# Shaping an antibody interface against POX18

The surface covered by this antibody Fv is a patch of helices and adjoining loops on POX18, an oleate-induced peroxisomal protein from Candida maltosa. It presents greasy methionine side chains among polar residues and exposed backbone groups.

Target sequence: SVEVDGFNASPLFKELHEGLADKSKAEEAVKAVNAVIVITLKNKEGKEQSWVLDLKKAGTLAKVDGAAPKGDVQLILKDVDFVKLANNKVNGQKLFMNGKLKVKGNMMKATAIESVFKKLDPRPKL

Starting design: VH: QITLKESGPTLVKPTQTLTLTCTFSGFSFTTSLIAISWIRQPPGKALEWLALIFGNDFKFNNPSLKSRLTVTKDTSKNQVVLTMTNMDPVDTATYYCARYYNPDSLHYWGQGTLVTVSS VL: DIQMTQSPSSLSTSVGDRVTITCRASQGIGESLAWYQQKPGKAPKLLIYEASTLQSGVASRFSGSGSGTDFTFTISSLQPEDVATYFCQQNYNVPLTFGQGTKLEIK

Structure prediction before any mutation:
């Protein structure tokens, strides 16, 4: 399971995981990104959790148990800010410039994430 | 058909501000997968990246040029504008705009415009 | 900043010869490297992206390989129209940086 209690991002990760089960969508995402993306979120209680979005080979999303792998790029931010970013409620550059989003590794690959989330999340943007 | 074209002055005096416009067509400029980048090449020298701006307004400037650079876009006109302050003769170069698409880098380039900085 | 060091700076060889150009990054960049061809008075032309993927419409005699810090560009059989300057470019992080170039000539 990709859902983690206490994280507002859990429904989003469920949708991304199910979206990637569609092989055509997974292949499209791998082609567009070609990177392993590690997403590390901190919730309101200070709990930290990571997910691995493998858009380099497998086209999969998995929850990390234990230490997060390095990946090609790591995104580090608060759970609530990640949900806002994925729902287009906040601009990614704004989060990056004010220090709320940390990016480690391949910065140019990081810029593709917003478009990938839009393609993989089938939910209406309401 | 994707096209890009640079426009602006070809002669600038030292200390003046250079404004260059990149007019593009053949693609939508709203996504975080596409950026317009400015690159320059002094005569006989290597290419130097200046700035880029993505369709979702994410932007980066070359830190070696400090605050001399501003990059903006006008989506309604299919234009990206580069402003470079305090021009100096060493800034004489051919200036290009090019489309960056992740992951296939800078595939589409304008023809370039030579900007000469002299008295 | 990521420095890109190209070798050789110039090369003169014969039609039909195999040409090899190398590019070294000052830090690991994965496969985020592109190769360009530039002829005098023209804009650069993208040949290879992501270290080894041939751009559509580019002749199959061009190829690239490598990852991390060491990259190789190869022309399997040099043709007269390949006279140009070749350079690499990393797109791992800003500022984007280019190699100094390799001038290729035919004897």
């Amino acid at each position: 399971s990709v859902e983690v209690d206490g994280f507002n991002a859990s429904p989003l990760f469920k949708e991304l995981h199910e979206g990637l089960a569609d092989k055509s969508k997974a292949e499209e995402a791998v082609k567009a990104v070609n990177a392993v993306i590690v997403i590390t979120l901190k919730n309101k209680e200070g709990k930290e959790q990571s997910w691995v979005l493998d858009l380099k080979k497998a086209g999969t999303l998995a929850k990390v148990d234990g230490a997060a792998p390095k990946g090609d790029v790591q995104l580090i931010l608060k759970d609530v800010d990640f949900v806002k970013l994925a729902n287009n409620k906040v601009n990614g550059q704004k989060l990056f410039m004010n220090g709320k989003l940390k990016v480690k590794g391949n910065m140019m690959k990081a810029t593709a994430i917003e478009s990938v989330f839009k393609k993989l999340d089938p939910r209406p943007k309401l | 058909q994707i096209t890009l074209k640079e426009s602006g002055p070809t002669l600038v005096k030292p200390t003046q501000t250079l404004t260059l416009t990149c007019t593009f067509s053949g693609f939508s400029f709203t996504t975080s997968l596409i950026a317009i980048s400015w690159i320059r090449q002094p005569p006989g020298k290597a290419l130097e990246w200046l700035a880029l701006i993505f369709g979702n307004d994410f932007k980066f400037n070359n830190p070696s040029l400090k605050s001399r650079l501003t990059v903006t876009k006008d989506t309604s006109k299919n234009q990206v504008v580069l402003t470079m302050t305090n021009m100096d003769p060493v800034d004489t170069a051919t200036y290009y705009c090019a489309r960056y698409y992740n992951p296939d880098s800078l595939h589409y380039w304008g023809q370039g415009t030579l900007v000469t900085v002299s008295s | 900043d990521i420095q890109m060091t190209q070798s050789p700076s110039s090369l003169s060889t014969s039609v039909g010869d195999r040409v090899t150009i190398t590019c070294r990054a000052s830090q690991g960049i994965g496969e985020s490297l592109a190769w360009y061809q530039q002829k005098p008075g023209k804009a650069p032309k993208l040949l290879i992206y992501e270290a080894s993927t041939l751009q559509s419409g580019v002749a199959s005699r061009f190829s690239g390989s490598g990852s991390g810090t060491d990259f190789t560009f190869t022309i399997s059989s040099l043709q007269p129209e390949d006279v140009a300057t070749y350079f690499c470019q990393q797109n791992y992080n800003v500022p984007l940086t280019f190699g100094q170039g390799t001038k290729l000539e035919i004897k």

All structures and binding changes here come from a computational model, not from measurement. Residues are numbered sequentially along each chain, without a standard antibody scheme.

In the starting design, heavy-chain Tyr100 and light-chain Leu96 rest against target Met108, while heavy-chain Ser32 hydrogen-bonds to target Thr111 and Ser115. Light-chain Glu50 forms a salt bridge with target Lys109.

## CDR-H3 beside target Met108

The first variant combines heavy-chain F58N, Y100F and N102I, and is predicted to bind more weakly than the start. Asn58 gains a hydrogen bond to the backbone of target Gln93 but loses the ring's contact with Gly92. Phe100 still meets target Met108, and Ile102 replaces a hydrogen bond to that residue's backbone with packing. The cost cannot be assigned to one substitution, and the starting design stays.

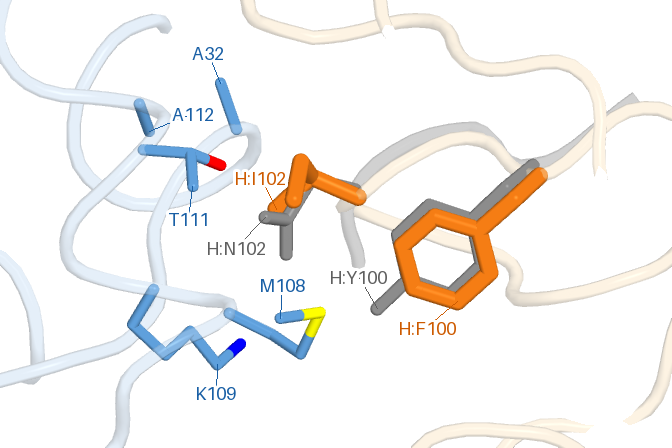
Heavy-chain N102I and Y100F near target Met108 and Thr111, with old side chains gray, new ones orange and target residues blue. These views use one predicted model apiece and draw its polar contacts as dashes; only those that persist from model to model count as bonds in the text.

Heavy-chain N102I alone ranks slightly higher and becomes the best design so far. The hydrogen bond to target Met108 gives way to glancing contacts with Ala32, Met108 and Thr111, largely nonpolar surroundings that may suit isoleucine. The previous loss therefore probably involves F58N, Y100F or both.

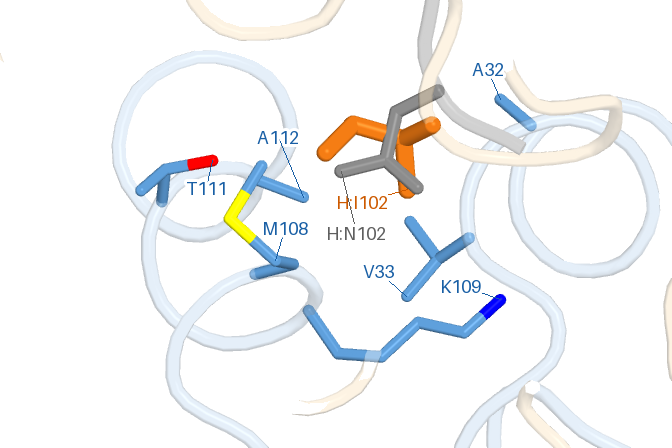
Heavy-chain N102I among target Ala32, Met108 and Thr111.

## The heavy-chain loops around target Gln93 and Ala32

Adding heavy-chain F58Y and P103T with light-chain N91Q slightly improves predicted binding, and all three are carried forward. Tyr58 keeps the ring's packing against target Gly92, Gln93 and Thr111, and adds hydrogen bonds to Glu114 and the Gly92 backbone. Thr103 lies against target Val33 and Asn34, whereas proline met Ala32, and light-chain position 91 remains only marginally in contact. The tyrosine hydroxyl is a plausible contributor, though it is not tested alone.

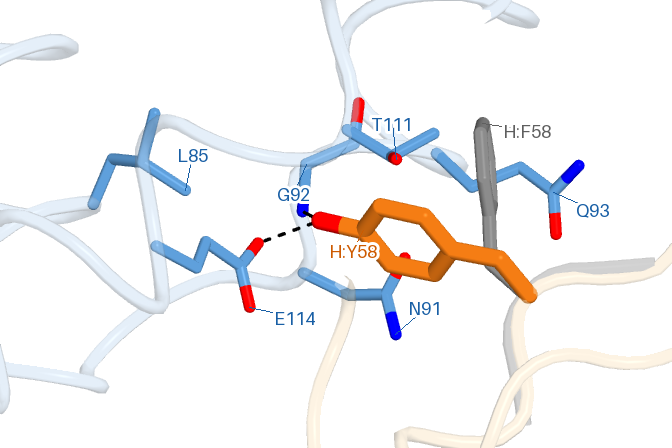
Heavy-chain F58Y beside target Gly92, Gln93 and Glu114.

Heavy-chain Y58L with K59G is expected to hurt, and the pair is dropped. Leucine still touches target Gln93 and Thr111 but cannot make tyrosine's side-chain hydrogen bonds. Gly59 loses a backbone hydrogen bond to target Gln93, perhaps because glycine loosens the loop.

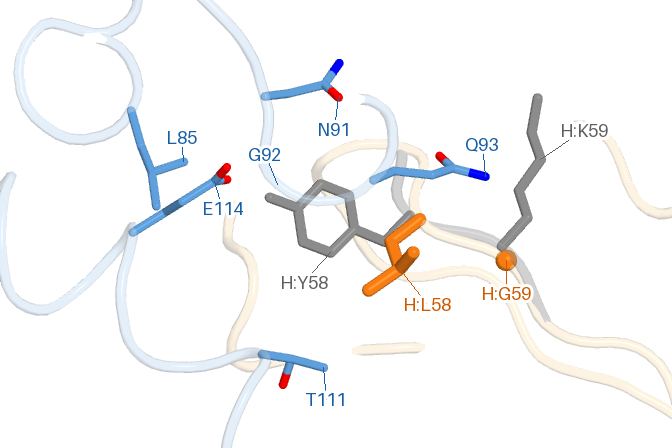
Heavy-chain Y58L and K59G near target Gln93, Thr111 and Glu114.

With heavy-chain T103Q, predicted binding is essentially unchanged, so threonine stays. The longer glutamine hydrogen-bonds to target Asn34 and the Lys31 backbone, but heavy-chain Ile102 loses its backbone bond to target Lys109, and some packing disappears elsewhere. The gains and losses appear to cancel.

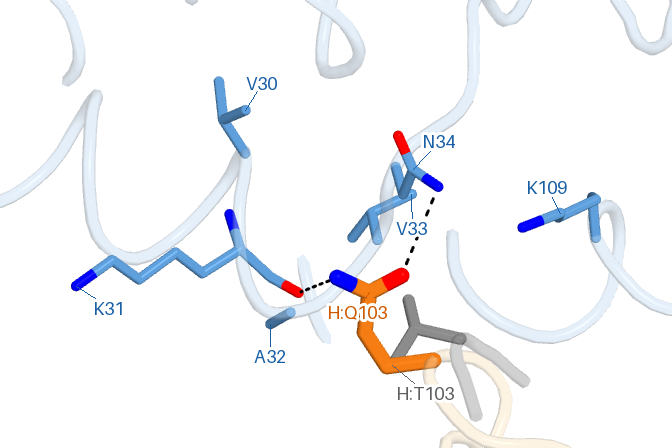
Heavy-chain T103Q beside target Lys31, Ala32 and Asn34.

The combination of heavy-chain S32F, Y101W and I102K ranks far lower than the best design so far. The model cannot place this variant reliably, so there are no new contacts to interpret. Ser32 had been hydrogen-bonded closely to target Thr111 and Ser115, and a bulky ring may not fit there, but either of the other substitutions could also be responsible.

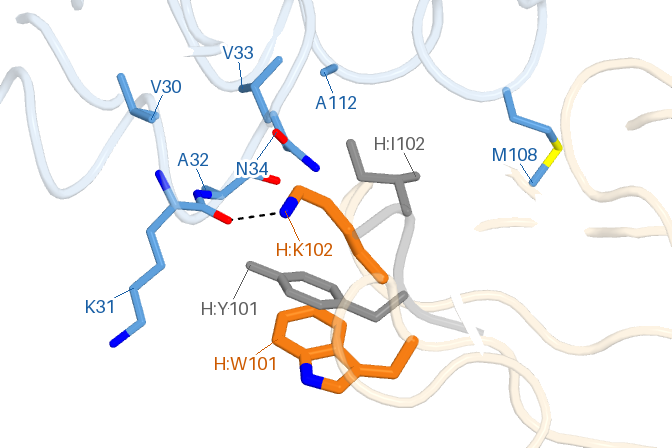
Heavy-chain I102K and Y101W with target Ala32, Met108 and Ala112.

Heavy-chain Y58N, K59I and D104K together rank about level and are not retained. Asn58 packs less extensively than tyrosine but preserves a hydrogen bond to target Glu114. Ile59 keeps the bond to target Gln93, which uses the binder's backbone and so does not require lysine. Position 104 makes no lasting target contact with either charge.

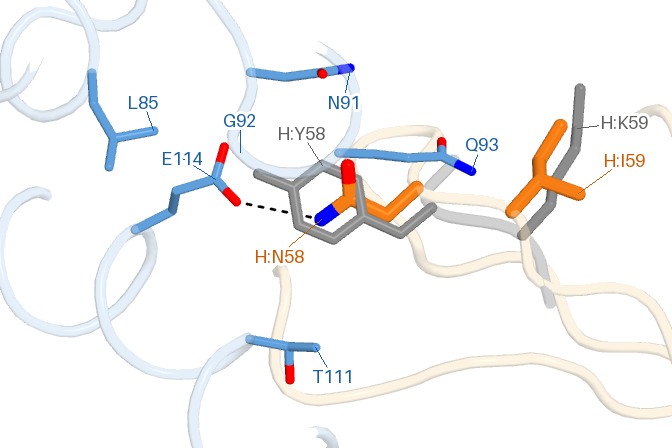
Heavy-chain Y58N and K59I near target Gln93 and Glu114.

A variant carrying heavy-chain S32H, F54L and T103Y is strongly disfavored by the calculation. His32 contacts target Ala32 and Ala112, abandoning serine's hydrogen bonds to Thr111 and Ser115. Leu54 loses the ring's contact with target Met108, while Tyr103 reaches target Lys31. Both variants that enlarge heavy-chain Ser32 fare very poorly, suggesting a need for a small polar residue, although neither isolates it.

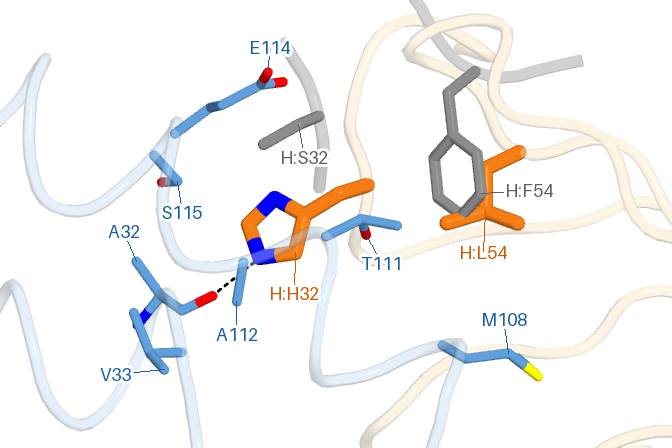
Heavy-chain S32H and F54L near target Met108, Thr111 and Ser115.

## Both chains around the target's methionines

Heavy-chain L52F with light-chain Y92S is predicted to bind slightly more weakly. Phe52 meets target Met108 as leucine did. Ser92 keeps the backbone-to-backbone bond with target Met107, but exchanges packing over Gly105 and Asn106 for a hydrogen bond to Gly105. The surviving backbone bond may explain why removing a large ring costs so little.

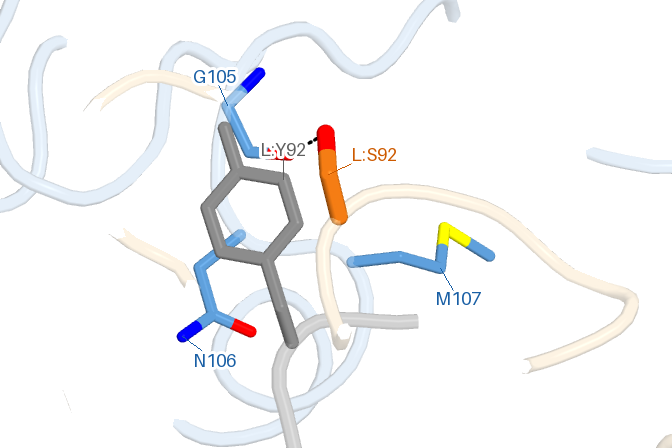
Light-chain Y92S beside target Gly105, Asn106 and Met107.

Heavy-chain F29L, Y58N and I102A leave predicted binding about the same and are not kept. Position 29 has no steady contact before or after. Asn58 trades tyrosine's hydrogen bonds for one to target Asn91, and Ala102 only grazes target Ala32, losing the backbone bond to Lys109. New backbone bonds, from heavy-chain Asn56 to target Asn91 and light-chain Tyr92 to target Met108, may compensate.

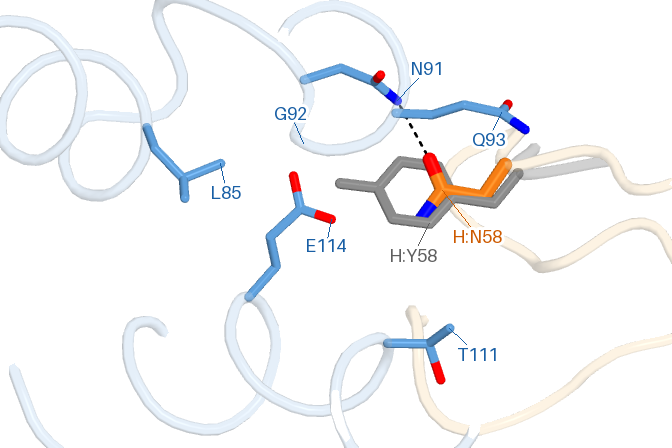
Heavy-chain Y58N near target Asn91 and Gln93.

When heavy-chain L52Y and Y58N accompany light-chain L96I, predicted binding is reduced. Tyr52 and Ile96 both maintain contact with target Met108, and Asn58 hydrogen-bonds to target Asn91, Gln93 and Glu114. However, much of Tyr58's packing is gone, heavy-chain Phe54 leaves target Met108, and heavy-chain Ser32 loses some of its hold on target Thr111. Added hydrogen bonds do not guarantee a better fit.

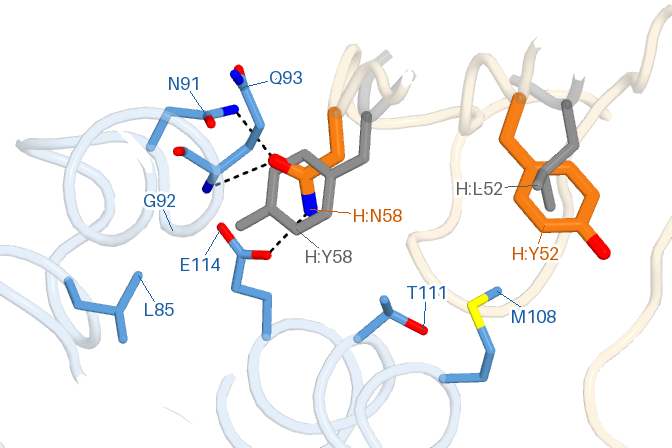
Heavy-chain Y58N and L52Y with target Asn91, Gln93, Met108 and Glu114.

## CDR-H3 and the edge from target Lys31 to Asn34

Pairing heavy-chain I102W with light-chain Y92H is expected to hurt greatly. His92 preserves tyrosine's contacts and adds a bond to the backbone of target Gly105. Trp102 spreads across target Lys31 through Asn34 and loses the backbone bond to Lys109, while heavy-chain Ser32 and Phe54 also lose contacts. The large indole may be pushing the heavy chain out of position.

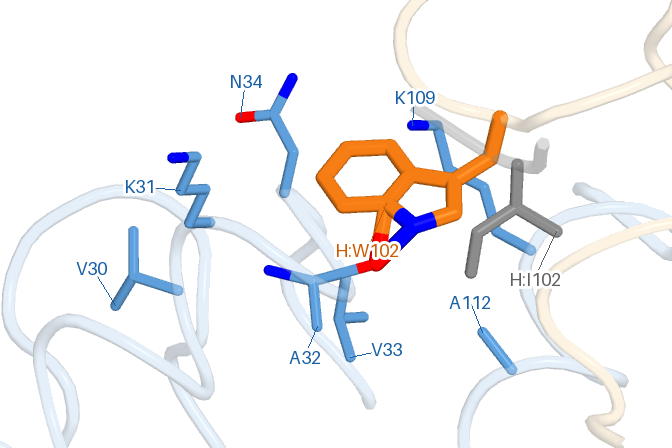
Heavy-chain I102W beside target Lys31, Ala32, Val33 and Asn34.

Heavy-chain Y58N with T103P ranks lower. Asn58 bonds to target Asn91 in place of Gly92 and Glu114, and the restored proline moves from target Val33 and Asn34 back to Ala32. Since other variants containing Asn58 hold level, the proline or the combination may matter here.

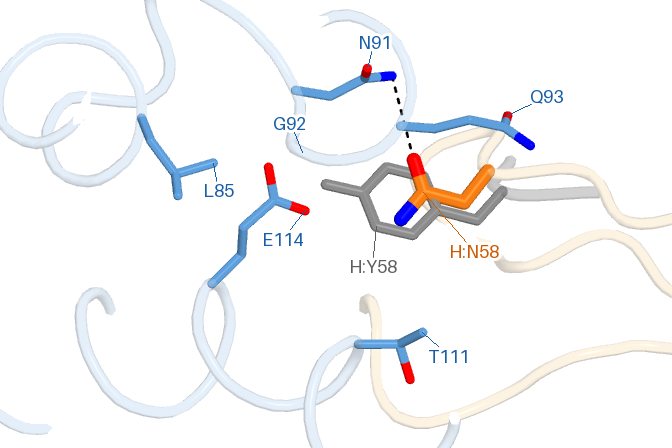
Heavy-chain Y58N among target Asn91, Gly92, Gln93 and Glu114.

Heavy-chain F54Y and T103V with light-chain N93M are neutral in the calculation and are set aside. Tyr54 keeps contact with target Thr111 but not Met108, Val103 shifts to target Ala32, and Met93 touches target Met107 as asparagine did. Extra packing on Met107 from heavy-chain Phe60 and light-chain Val94 may offset the losses.

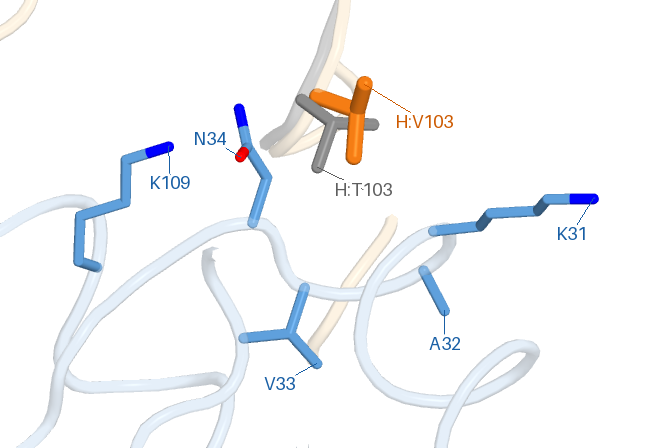
Heavy-chain T103V near target Ala32, Val33 and Asn34.

The variant with heavy-chain Y101H and D104K is predicted to bind more tightly, and both substitutions are kept. His101 settles against target Ala32, which tyrosine only brushed, while Lys104 has no steady target contact. The neighboring heavy-chain Thr103 switches from packing to hydrogen bonding with target Lys109 and the backbones of Ala32 and Val33. This suggests an adjustment of the loop, for which neither substitution can take sole credit.

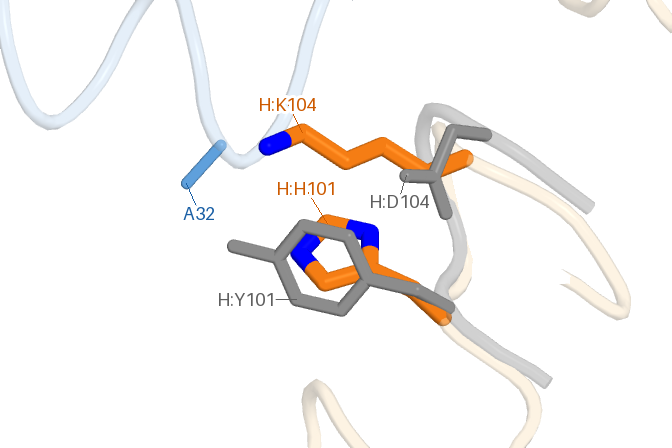
Heavy-chain Y101H and D104K with target Ala32.

## The whole interface

This last variant is the best overall and ranks far higher than the start, with a confidently predicted interface. It carries heavy-chain F58Y, Y101H, N102I, P103T and D104K, together with light-chain N91Q.

Final design: VH: QITLKESGPTLVKPTQTLTLTCTFSGFSFTTSLIAISWIRQPPGKALEWLALIFGNDYKFNNPSLKSRLTVTKDTSKNQVVLTMTNMDPVDTATYYCARYHITKSLHYWGQGTLVTVSS VL: DIQMTQSPSSLSTSVGDRVTITCRASQGIGESLAWYQQKPGKAPKLLIYEASTLQSGVASRFSGSGSGTDFTFTISSLQPEDVATYFCQQQYNVPLTFGQGTKLEIK

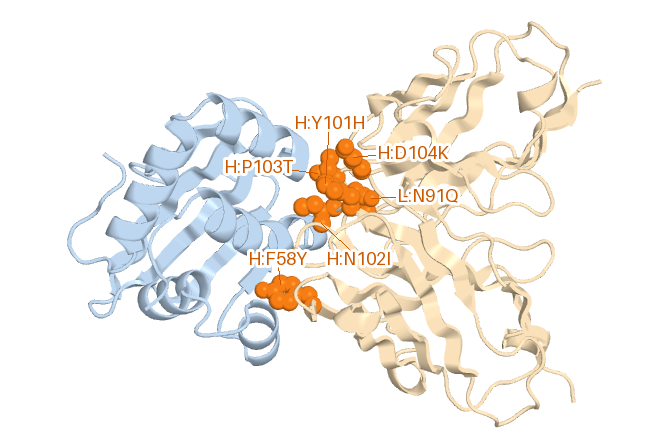
The final complex, with the target pale blue, the binder pale orange and side chains that differ from the start as orange spheres.

On the heavy chain, the predictions favor a small hydrogen-bonding serine at position 32 against target Thr111 and Ser115. They favor tyrosine at 58, which combines packing with bonds to target Gly92 and Glu114, beside a backbone bond from position 59 to target Gln93. In CDR-H3 they prefer moderate size: His101 against target Ala32, a nonpolar Ile102 against target Ala112, and Thr103 bonding to exposed backbone.

The favored design also keeps target Met108 surrounded by hydrophobic side chains from heavy-chain Phe54 and Tyr100 and light-chain Leu96. Light-chain Tyr92 covers the target loop at Gly105 and Asn106, and the acidic light-chain Glu50 pairs with target Lys109. The main things to avoid appear to be rings at heavy-chain position 32, tryptophan or lysine at 102, and the joint loss of hydrogen bonds at 58 and 59, though each warning comes from variants with several substitutions.